User: The target is a heme-binding protein from Hyphomicrobiales.

Target sequence: MTLTLADANRVIAGAIEKAEQIGARMNIAVCDAGGRLLAFQRMDGAMWAGSFGSQGKAMASAAFGRPSGDLTPRADHPTLRGIAAAEGNHMFYGQGAVPIFRQGVLIGACGVGGGSAQEDEDCARAGVEKL

Starting antibody Fv, numbered sequentially along each chain: VH: QVQLVQSGAEVKKPGASVKVSCKASGYSLTSYPIHWVRQAPGQGLEWMGRIEPFYNMQKYAPRLQDRVTMTRDTSTSTVYMELSSLRSEDTAVYYCARLDLFYPNYWGQGTTVTVSS VL: DVVMTQSPLSLPVTLGQPASISCKSSQSVYDEYFGQILNWFQQRPGQSPRRLIYEASSRDSGVPDRFSGSGSGTDFTLKISRVEAEDVGVYYCMQSRQDPWTFGQGTRLEIK

Computed backbone of the complex, before any changes:
Amino acid sequence: MTLTLADANRVIAGAIEKAEQIGARMNIAVCDAGGRLLAFQRMDGAMWAGSFGSQGKAMASAAFGRPSGDLTPRADHPTLRGIAAAEGNHMFYGQGAVPIFRQGVLIGACGVGGGSAQEDEDCARAGVEKL
Amino acid sequence: QVQLVQSGAEVKKPGASVKVSCKASGYSLTSYPIHWVRQAPGQGLEWMGRIEPFYNMQKYAPRLQDRVTMTRDTSTSTVYMELSSLRSEDTAVYYCARLDLFYPNYWGQGTTVTVSS
Amino acid sequence: DVVMTQSPLSLPVTLGQPASISCKSSQSVYDEYFGQILNWFQQRPGQSPRRLIYEASSRDSGVPDRFSGSGSGTDFTLKISRVEAEDVGVYYCMQSRQDPWTFGQGTRLEIK
């Protein structure tokens, strides 16, 4: 029930494959169920700001067990802002990350940054499908 | 634009099974859960359950969980709802729907299932 | 299960007049992260349901502003400020706070 580094690298490779297919330059992060980073890759030419976005969206997705885009309508709610502050302001409630489940158990999340919100999520899902 | 198109009407005998399809277009099937809701003639709406096609995970209403099965085929962008051991009280219109807490909802056209002895 | 109770169940209204529908839940539908997870649906004769209101008071895109939702916790109201002929149908509240998702019995709105 543990997301391994080998798993994380497979997810990232799948996300990069999708990014290349759609002509996007992305940052891809995979974290465990506790929101701790397992692996990260930035494609050549991707803006470095997406490194924060990808990791922060992955963390948010792991924290709530939901795609990070589900949180966006409530991002300014005092509770969600308070959780982000308590975590250290690294969480981002933007679209682009999805949880990773194994046998119905949350084991991590994949977050992507650098494209449109939907492109980011599409890449994250394509990566997770490689598991 | 998002559409959910369901299979046609069915007539079944008690004890049989029915499998209703719901084909999604205008978005990726794996991006949202699909819910099933039924409505007996002249009655209100009853939630039957949902499937998350990306994860192939289901949640069923407890009243139906022994008889309902939801599946998906991502290659055809289609989800299925199968109800077994049919009774006359299962006569209803069955809807698939893409339901979300905040984002837009979409409903199929409904599939009439008639169970008669 | 969360029981959703609507009143009235039948609502005859004169065109142009206001209408009000009550929905009460047997337990709170409030979620600390997502708000009041209470929806209102309209089902016109012969059609699939259509969501009008989400999060108790937010109108869906394309829903006329004569529809408004209010309430919190266990008590919710759908109002139509001026009923039009196209508003004929059955209105359902639904909670999606916890599984199983449950609907109210429906309120049939008719023009008298």

Expert: All structures and effects on binding here are computed, not measured.

User: Would heavy F54W, heavy D100R and light Y33E leave binding unaffected?

Expert: No, predicted binding drops sharply. In the starting design, heavy F54 in CDR-H2 rests against target R125, V128 and E129, and heavy D100 in CDR-H3 sits near the like-charged target D70. Light Y33 in CDR-L1 nestles among target F64, T79, L80 and I83, a largely greasy patch that probably suits glutamate poorly. The mutant has no reliable pose, and the swaps' effects cannot be separated.

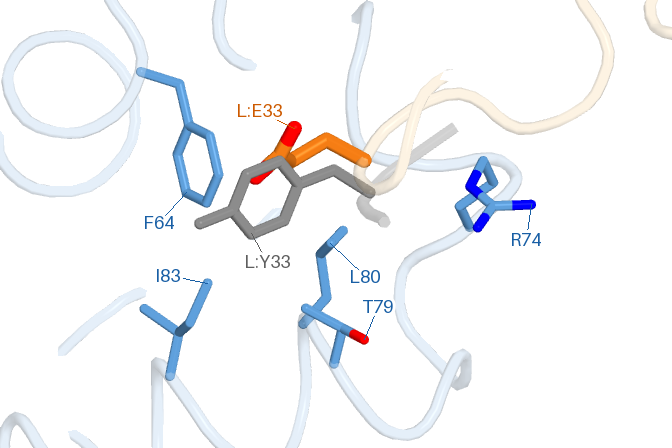
Light Y33E beside target F64, R74, T79, L80 and I83, with the old side chain gray, the new one orange and target residues blue. Here and below, any dashes link polar atoms that lie close in one sampled model; the text follows the consensus of the predictions, so the two can differ.

User: Do heavy Y55L, heavy L101N and light Y30L weaken or strengthen binding?

Expert: They are predicted to weaken it greatly, leaving no convincing bound arrangement. Heavy Y55 lies against target P99 and F101 and hydrogen-bonds to the P99 backbone. Heavy L101 only grazes target R66, and light Y30 has no lasting contact, so losing heavy Y55's ring and hydroxyl is a plausible cause.

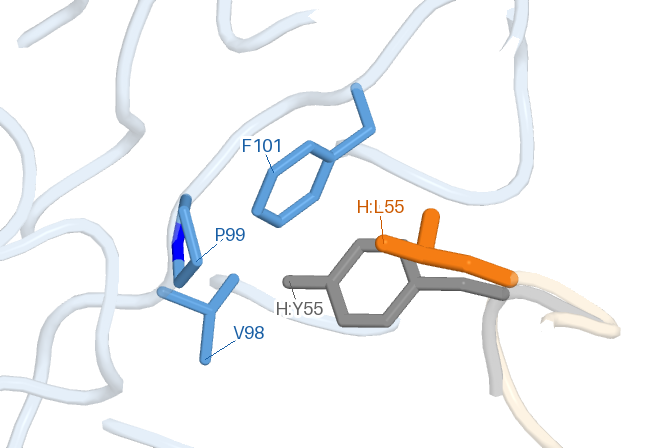
Heavy Y55L laid onto the earlier pose, with target V98, P99 and F101.

User: Does heavy M57V raise, lower or preserve binding?

Expert: It lowers predicted binding. This CDR-H2 methionine leans on target F101, whereas valine, probably too short, loses the contact.

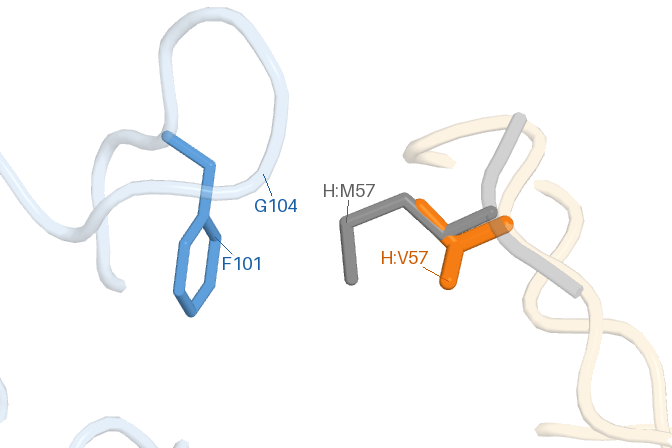
Heavy M57V with target F101 and G104.

User: Relative to the best design so far, would heavy F54Y, light Y30R and light G35L raise or lower binding?

Expert: They are expected to lower it a great deal, with no dependable pose. Heavy F54Y adds a hydroxyl to the ring lying against the target's R125 helix. Light Y30R puts charge at a position without steady contact, and light G35L adds bulk where glycine just brushes target R74. Any could contribute.

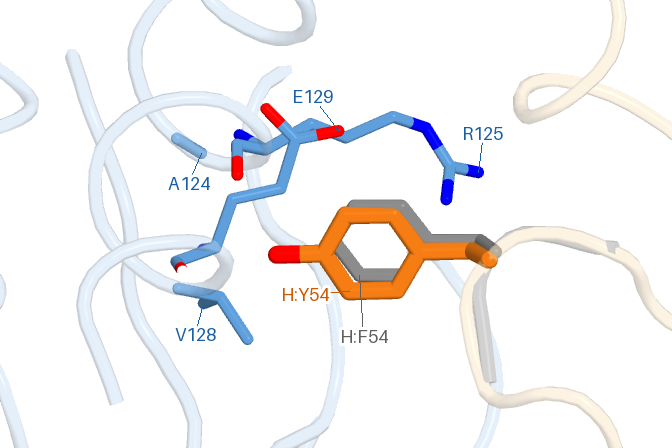
Heavy F54Y laid onto the earlier pose, with target R125, V128 and E129.

User: Are heavy E52D, heavy Y103F and light Y30F deleterious together?

Expert: Yes, predicted binding falls, so the starting design stays. Without its hydroxyl, heavy 103 in CDR-H3 loses a hydrogen bond to the backbone of target G69 and only skims that residue. The other positions make no steady contact before or after, though that does not clear them of blame.

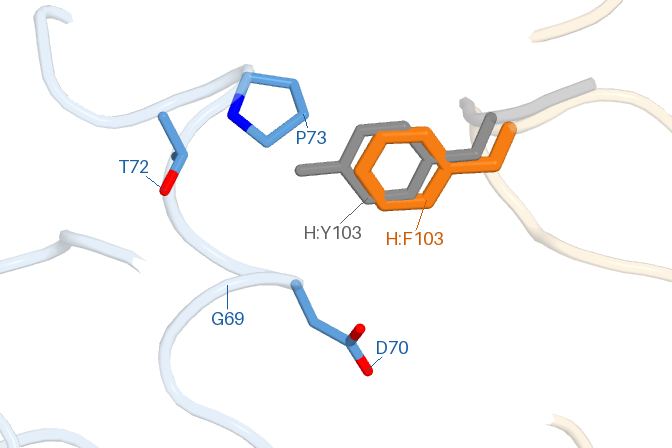
Heavy Y103F with target G69, D70, T72 and P73.

User: Would heavy T30W, Y32K and Y103F be a step backward?

Expert: No, they are a large predicted step forward, and all are kept. In CDR-H1, heavy K32 forms a salt bridge with target D70, where tyrosine had no stable contact. Heavy F103 trades the hydrogen bond to target G69 for packing against P73. Heavy W30 loses threonine's backbone hydrogen bond to target R125, but neighboring heavy S31 picks one up. The new charge pair may explain the gain, although no mutant isolates it.

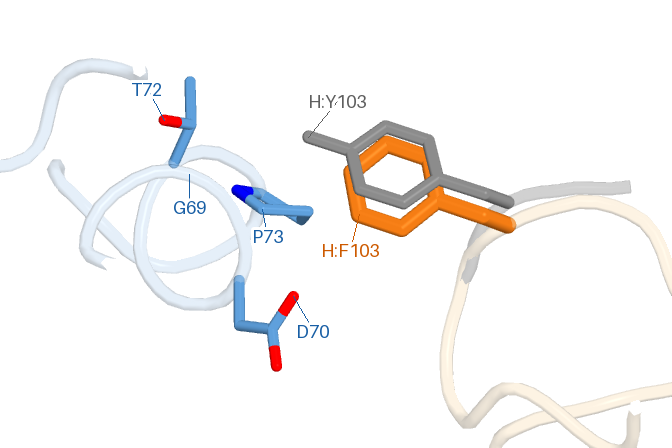
Heavy Y103F with target G69, D70, T72 and P73.

User: Would heavy W30T, heavy F103E and light D31N leave binding unchanged?

Expert: No, modelled binding falls below the best design so far. Heavy E103 gives up the ring's contact with target P73, and heavy K32 loses its salt bridge to target D70, perhaps disturbed by the added negative charge. Heavy T30 hardly reaches target R125, and light 31 has no steady contact either way.

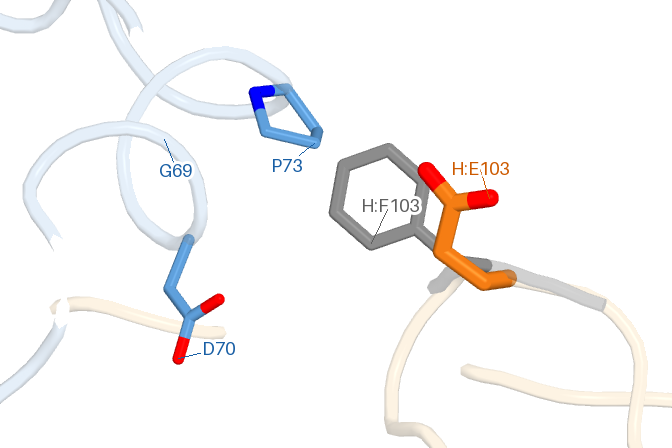
Heavy F103E with target G69, D70 and P73.

User: Does heavy Y55E alone weaken or strengthen binding?

Expert: It severely weakens predicted binding, and the complex cannot be placed reliably. Glutamate probably fails at both of tyrosine's jobs: it has no ring to cover target P99 and F101, and no hydroxyl to donate a hydrogen bond to that strand's backbone.

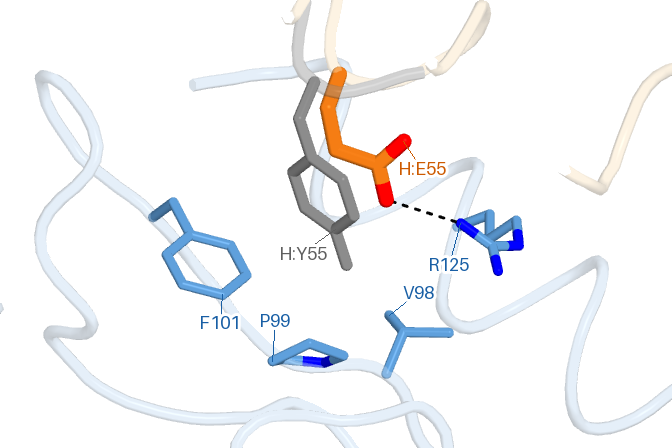
Heavy Y55E with target V98, P99, F101 and R125.

User: Does light Y33F raise, lower or preserve binding?

Expert: It roughly preserves predicted binding and is not carried forward. Phenylalanine keeps the packing with target F64, T79, L80 and I83, and the backbone hydrogen bond to target R74. The hydroxyl appears dispensable here.

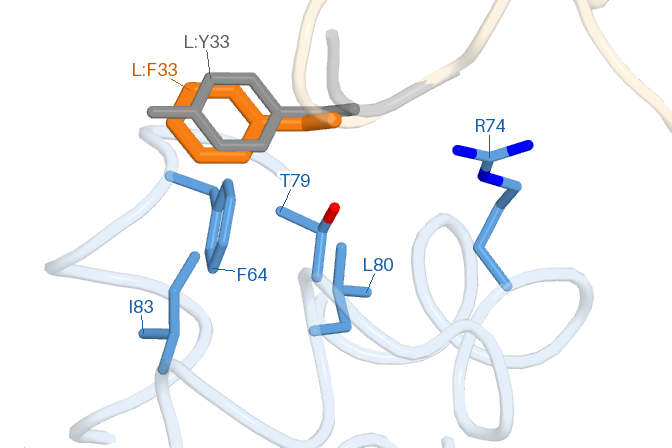
Light Y33F with target F64, R74, T79, L80 and I83.

User: Would heavy Y55R, light F34Y and light G35K be expected to raise or lower binding?

Expert: Lower it substantially, by prediction, with no trustworthy pose. Heavy 55 gives up the ring that meets target P99 and F101. Light F34, which rests on target R66 and L71, gains a hydroxyl, while lysine at light 35 could repel target R74. Their shares of the loss are unknown.

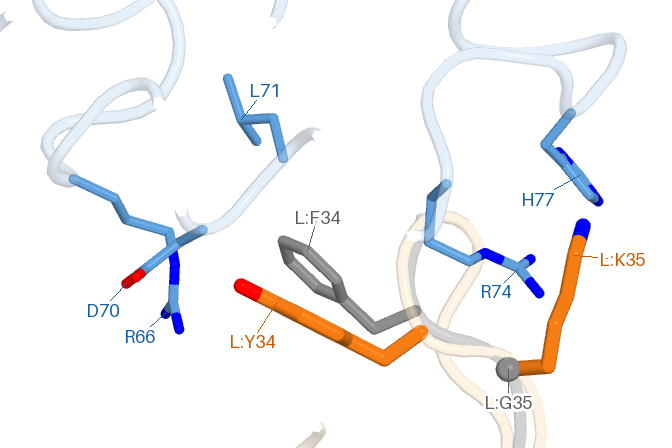
Light F34Y and G35K laid onto the earlier pose, with target R66, L71 and R74.

User: Are heavy Y55I, heavy F102T and light G35E harmful to binding?

Expert: Yes, the computed loss is large, and no clear pose emerges. Heavy Y55 normally covers target P99 and F101, and heavy F102 lies against target P73 and R74. Smaller, branched side chains probably cannot replace those rings. Placing an acid at light 35, near target R74, does not rescue the mutant.

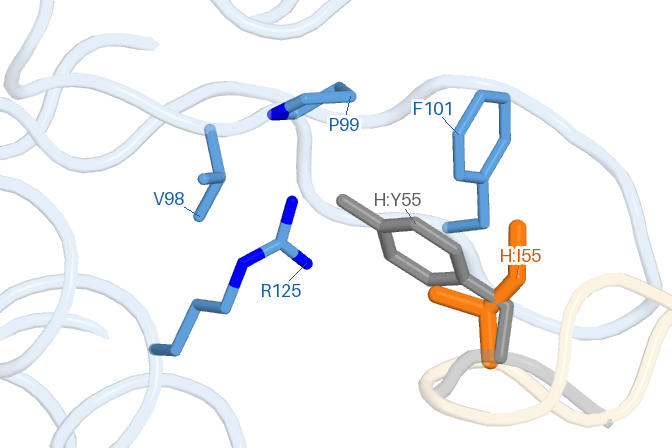
Heavy Y55I laid onto the earlier pose, with target V98, P99 and F101.

User: Would heavy F54Y by itself be a step backward?

Expert: Yes, predicted binding worsens greatly, and the pose becomes uncertain. Only a hydroxyl is added, suggesting that the site against target R125, V128 and E129 tolerates little extra size or polarity. That also fits the earlier losses with tryptophan or tyrosine here.

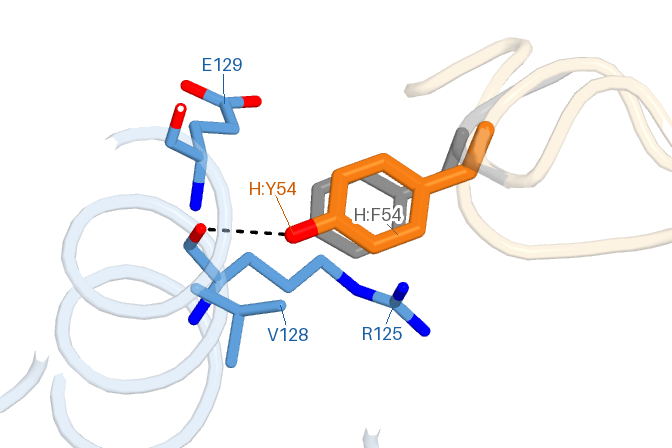
Heavy F54Y with target R125, V128 and E129.

User: Would heavy F102W, light I37H and light W101P leave binding unaffected?

Expert: No, predicted binding rises, making this the best design so far. Heavy W102 keeps phenylalanine's contacts with target P73 and R74, perhaps covering them better with its broader ring. Light 37 in CDR-L1 and light 101 in CDR-L3 have no steady target contact before or after. Target R74 loses its salt bridge with light E55 but gains a backbone hydrogen bond with light E32. The credit belongs to the combination.

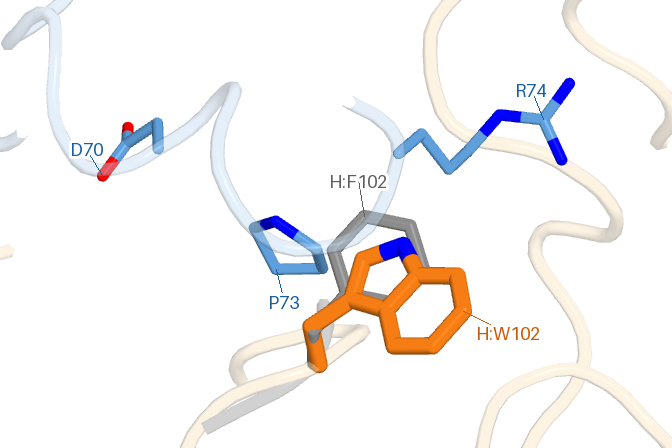
Heavy F102W with target D70, P73 and R74.

User: Does heavy E52D alone weaken or strengthen binding?

Expert: It strengthens predicted binding and is kept. Neither acid at this CDR-H2 position steadily touches the target, so contacts do not explain the gain. The same swap appeared earlier in a losing combination on a different background, which shows how little a group's result says about each member.

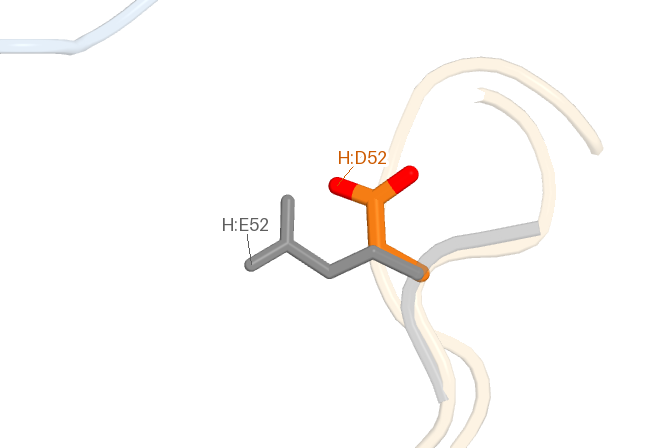
Heavy E52D, with no target residue near enough to draw.

User: Do heavy M57L, heavy F103Q and light S96D raise, lower or preserve binding?

Expert: They lower predicted binding sharply. Heavy L57 still meets target F101, and light 96 remains without steady contact. Heavy F103 by now rests against target D70 and P73, and glutamine loses both, making it the likeliest cause. New packing of heavy W102 against target D70 and a restored salt bridge from light E55 to target R74 do not compensate.

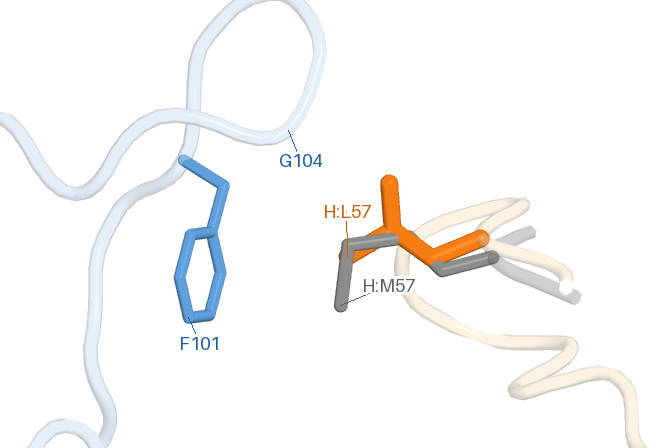
Heavy M57L with target F101 and G104.

User: Which design is best overall?

Expert: The one carrying heavy T30W, Y32K, E52D, F102W and Y103F with light I37H and W101P. It is predicted to bind far better than the start, with a confidently modelled interface.

Final sequence: VH: QVQLVQSGAEVKKPGASVKVSCKASGYSLWSKPIHWVRQAPGQGLEWMGRIDPFYNMQKYAPRLQDRVTMTRDTSTSTVYMELSSLRSEDTAVYYCARLDLWFPNYWGQGTTVTVSS VL: DVVMTQSPLSLPVTLGQPASISCKSSQSVYDEYFGQHLNWFQQRPGQSPRRLIYEASSRDSGVPDRFSGSGSGTDFTLKISRVEAEDVGVYYCMQSRQDPPTFGQGTRLEIK

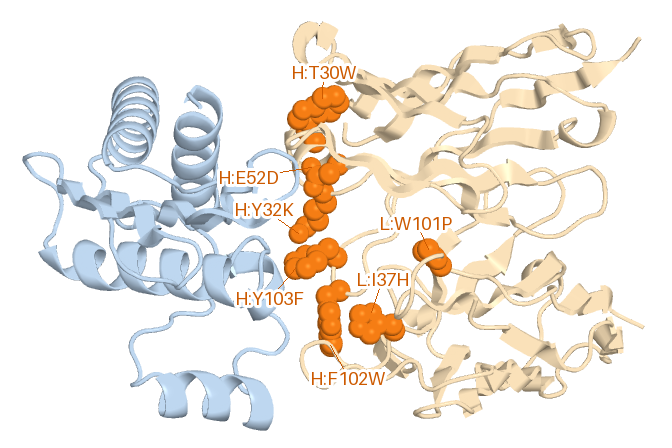
The whole final complex, with the target pale blue, the binder pale orange and side chains that differ from the start as orange spheres.

User: What does this target want from a binder?

Expert: The predictions favor aromatic packing plus a well-placed positive charge. In CDR-H2, that means phenylalanine at heavy 54 against the target's R125 helix, tyrosine at heavy 55 for target P99 and F101, and a hydrophobic side chain at heavy 57 long enough to reach F101. Aspartate is preferred to glutamate at heavy 52, for unclear reasons.

Around target D70, P73 and R74, they favor heavy K32, W102 and F103, though each arrived with other swaps. Heavy Y27 adds packing against target D122, and heavy S31 a backbone hydrogen bond to target R125. Light 33 can be tyrosine or phenylalanine on the greasy patch around target L80, flanked by light E32 at target R74 and T79 and light F34 at target R66 and L71.

The clearest swaps to avoid are heavy F54Y, Y55E and M57V, each predicted to weaken binding alone. Combined mutants also argue, less directly, against other nonaromatic residues at heavy 55, polar replacements for the rings at heavy 102, heavy 103 and light 33, and replacing light G35.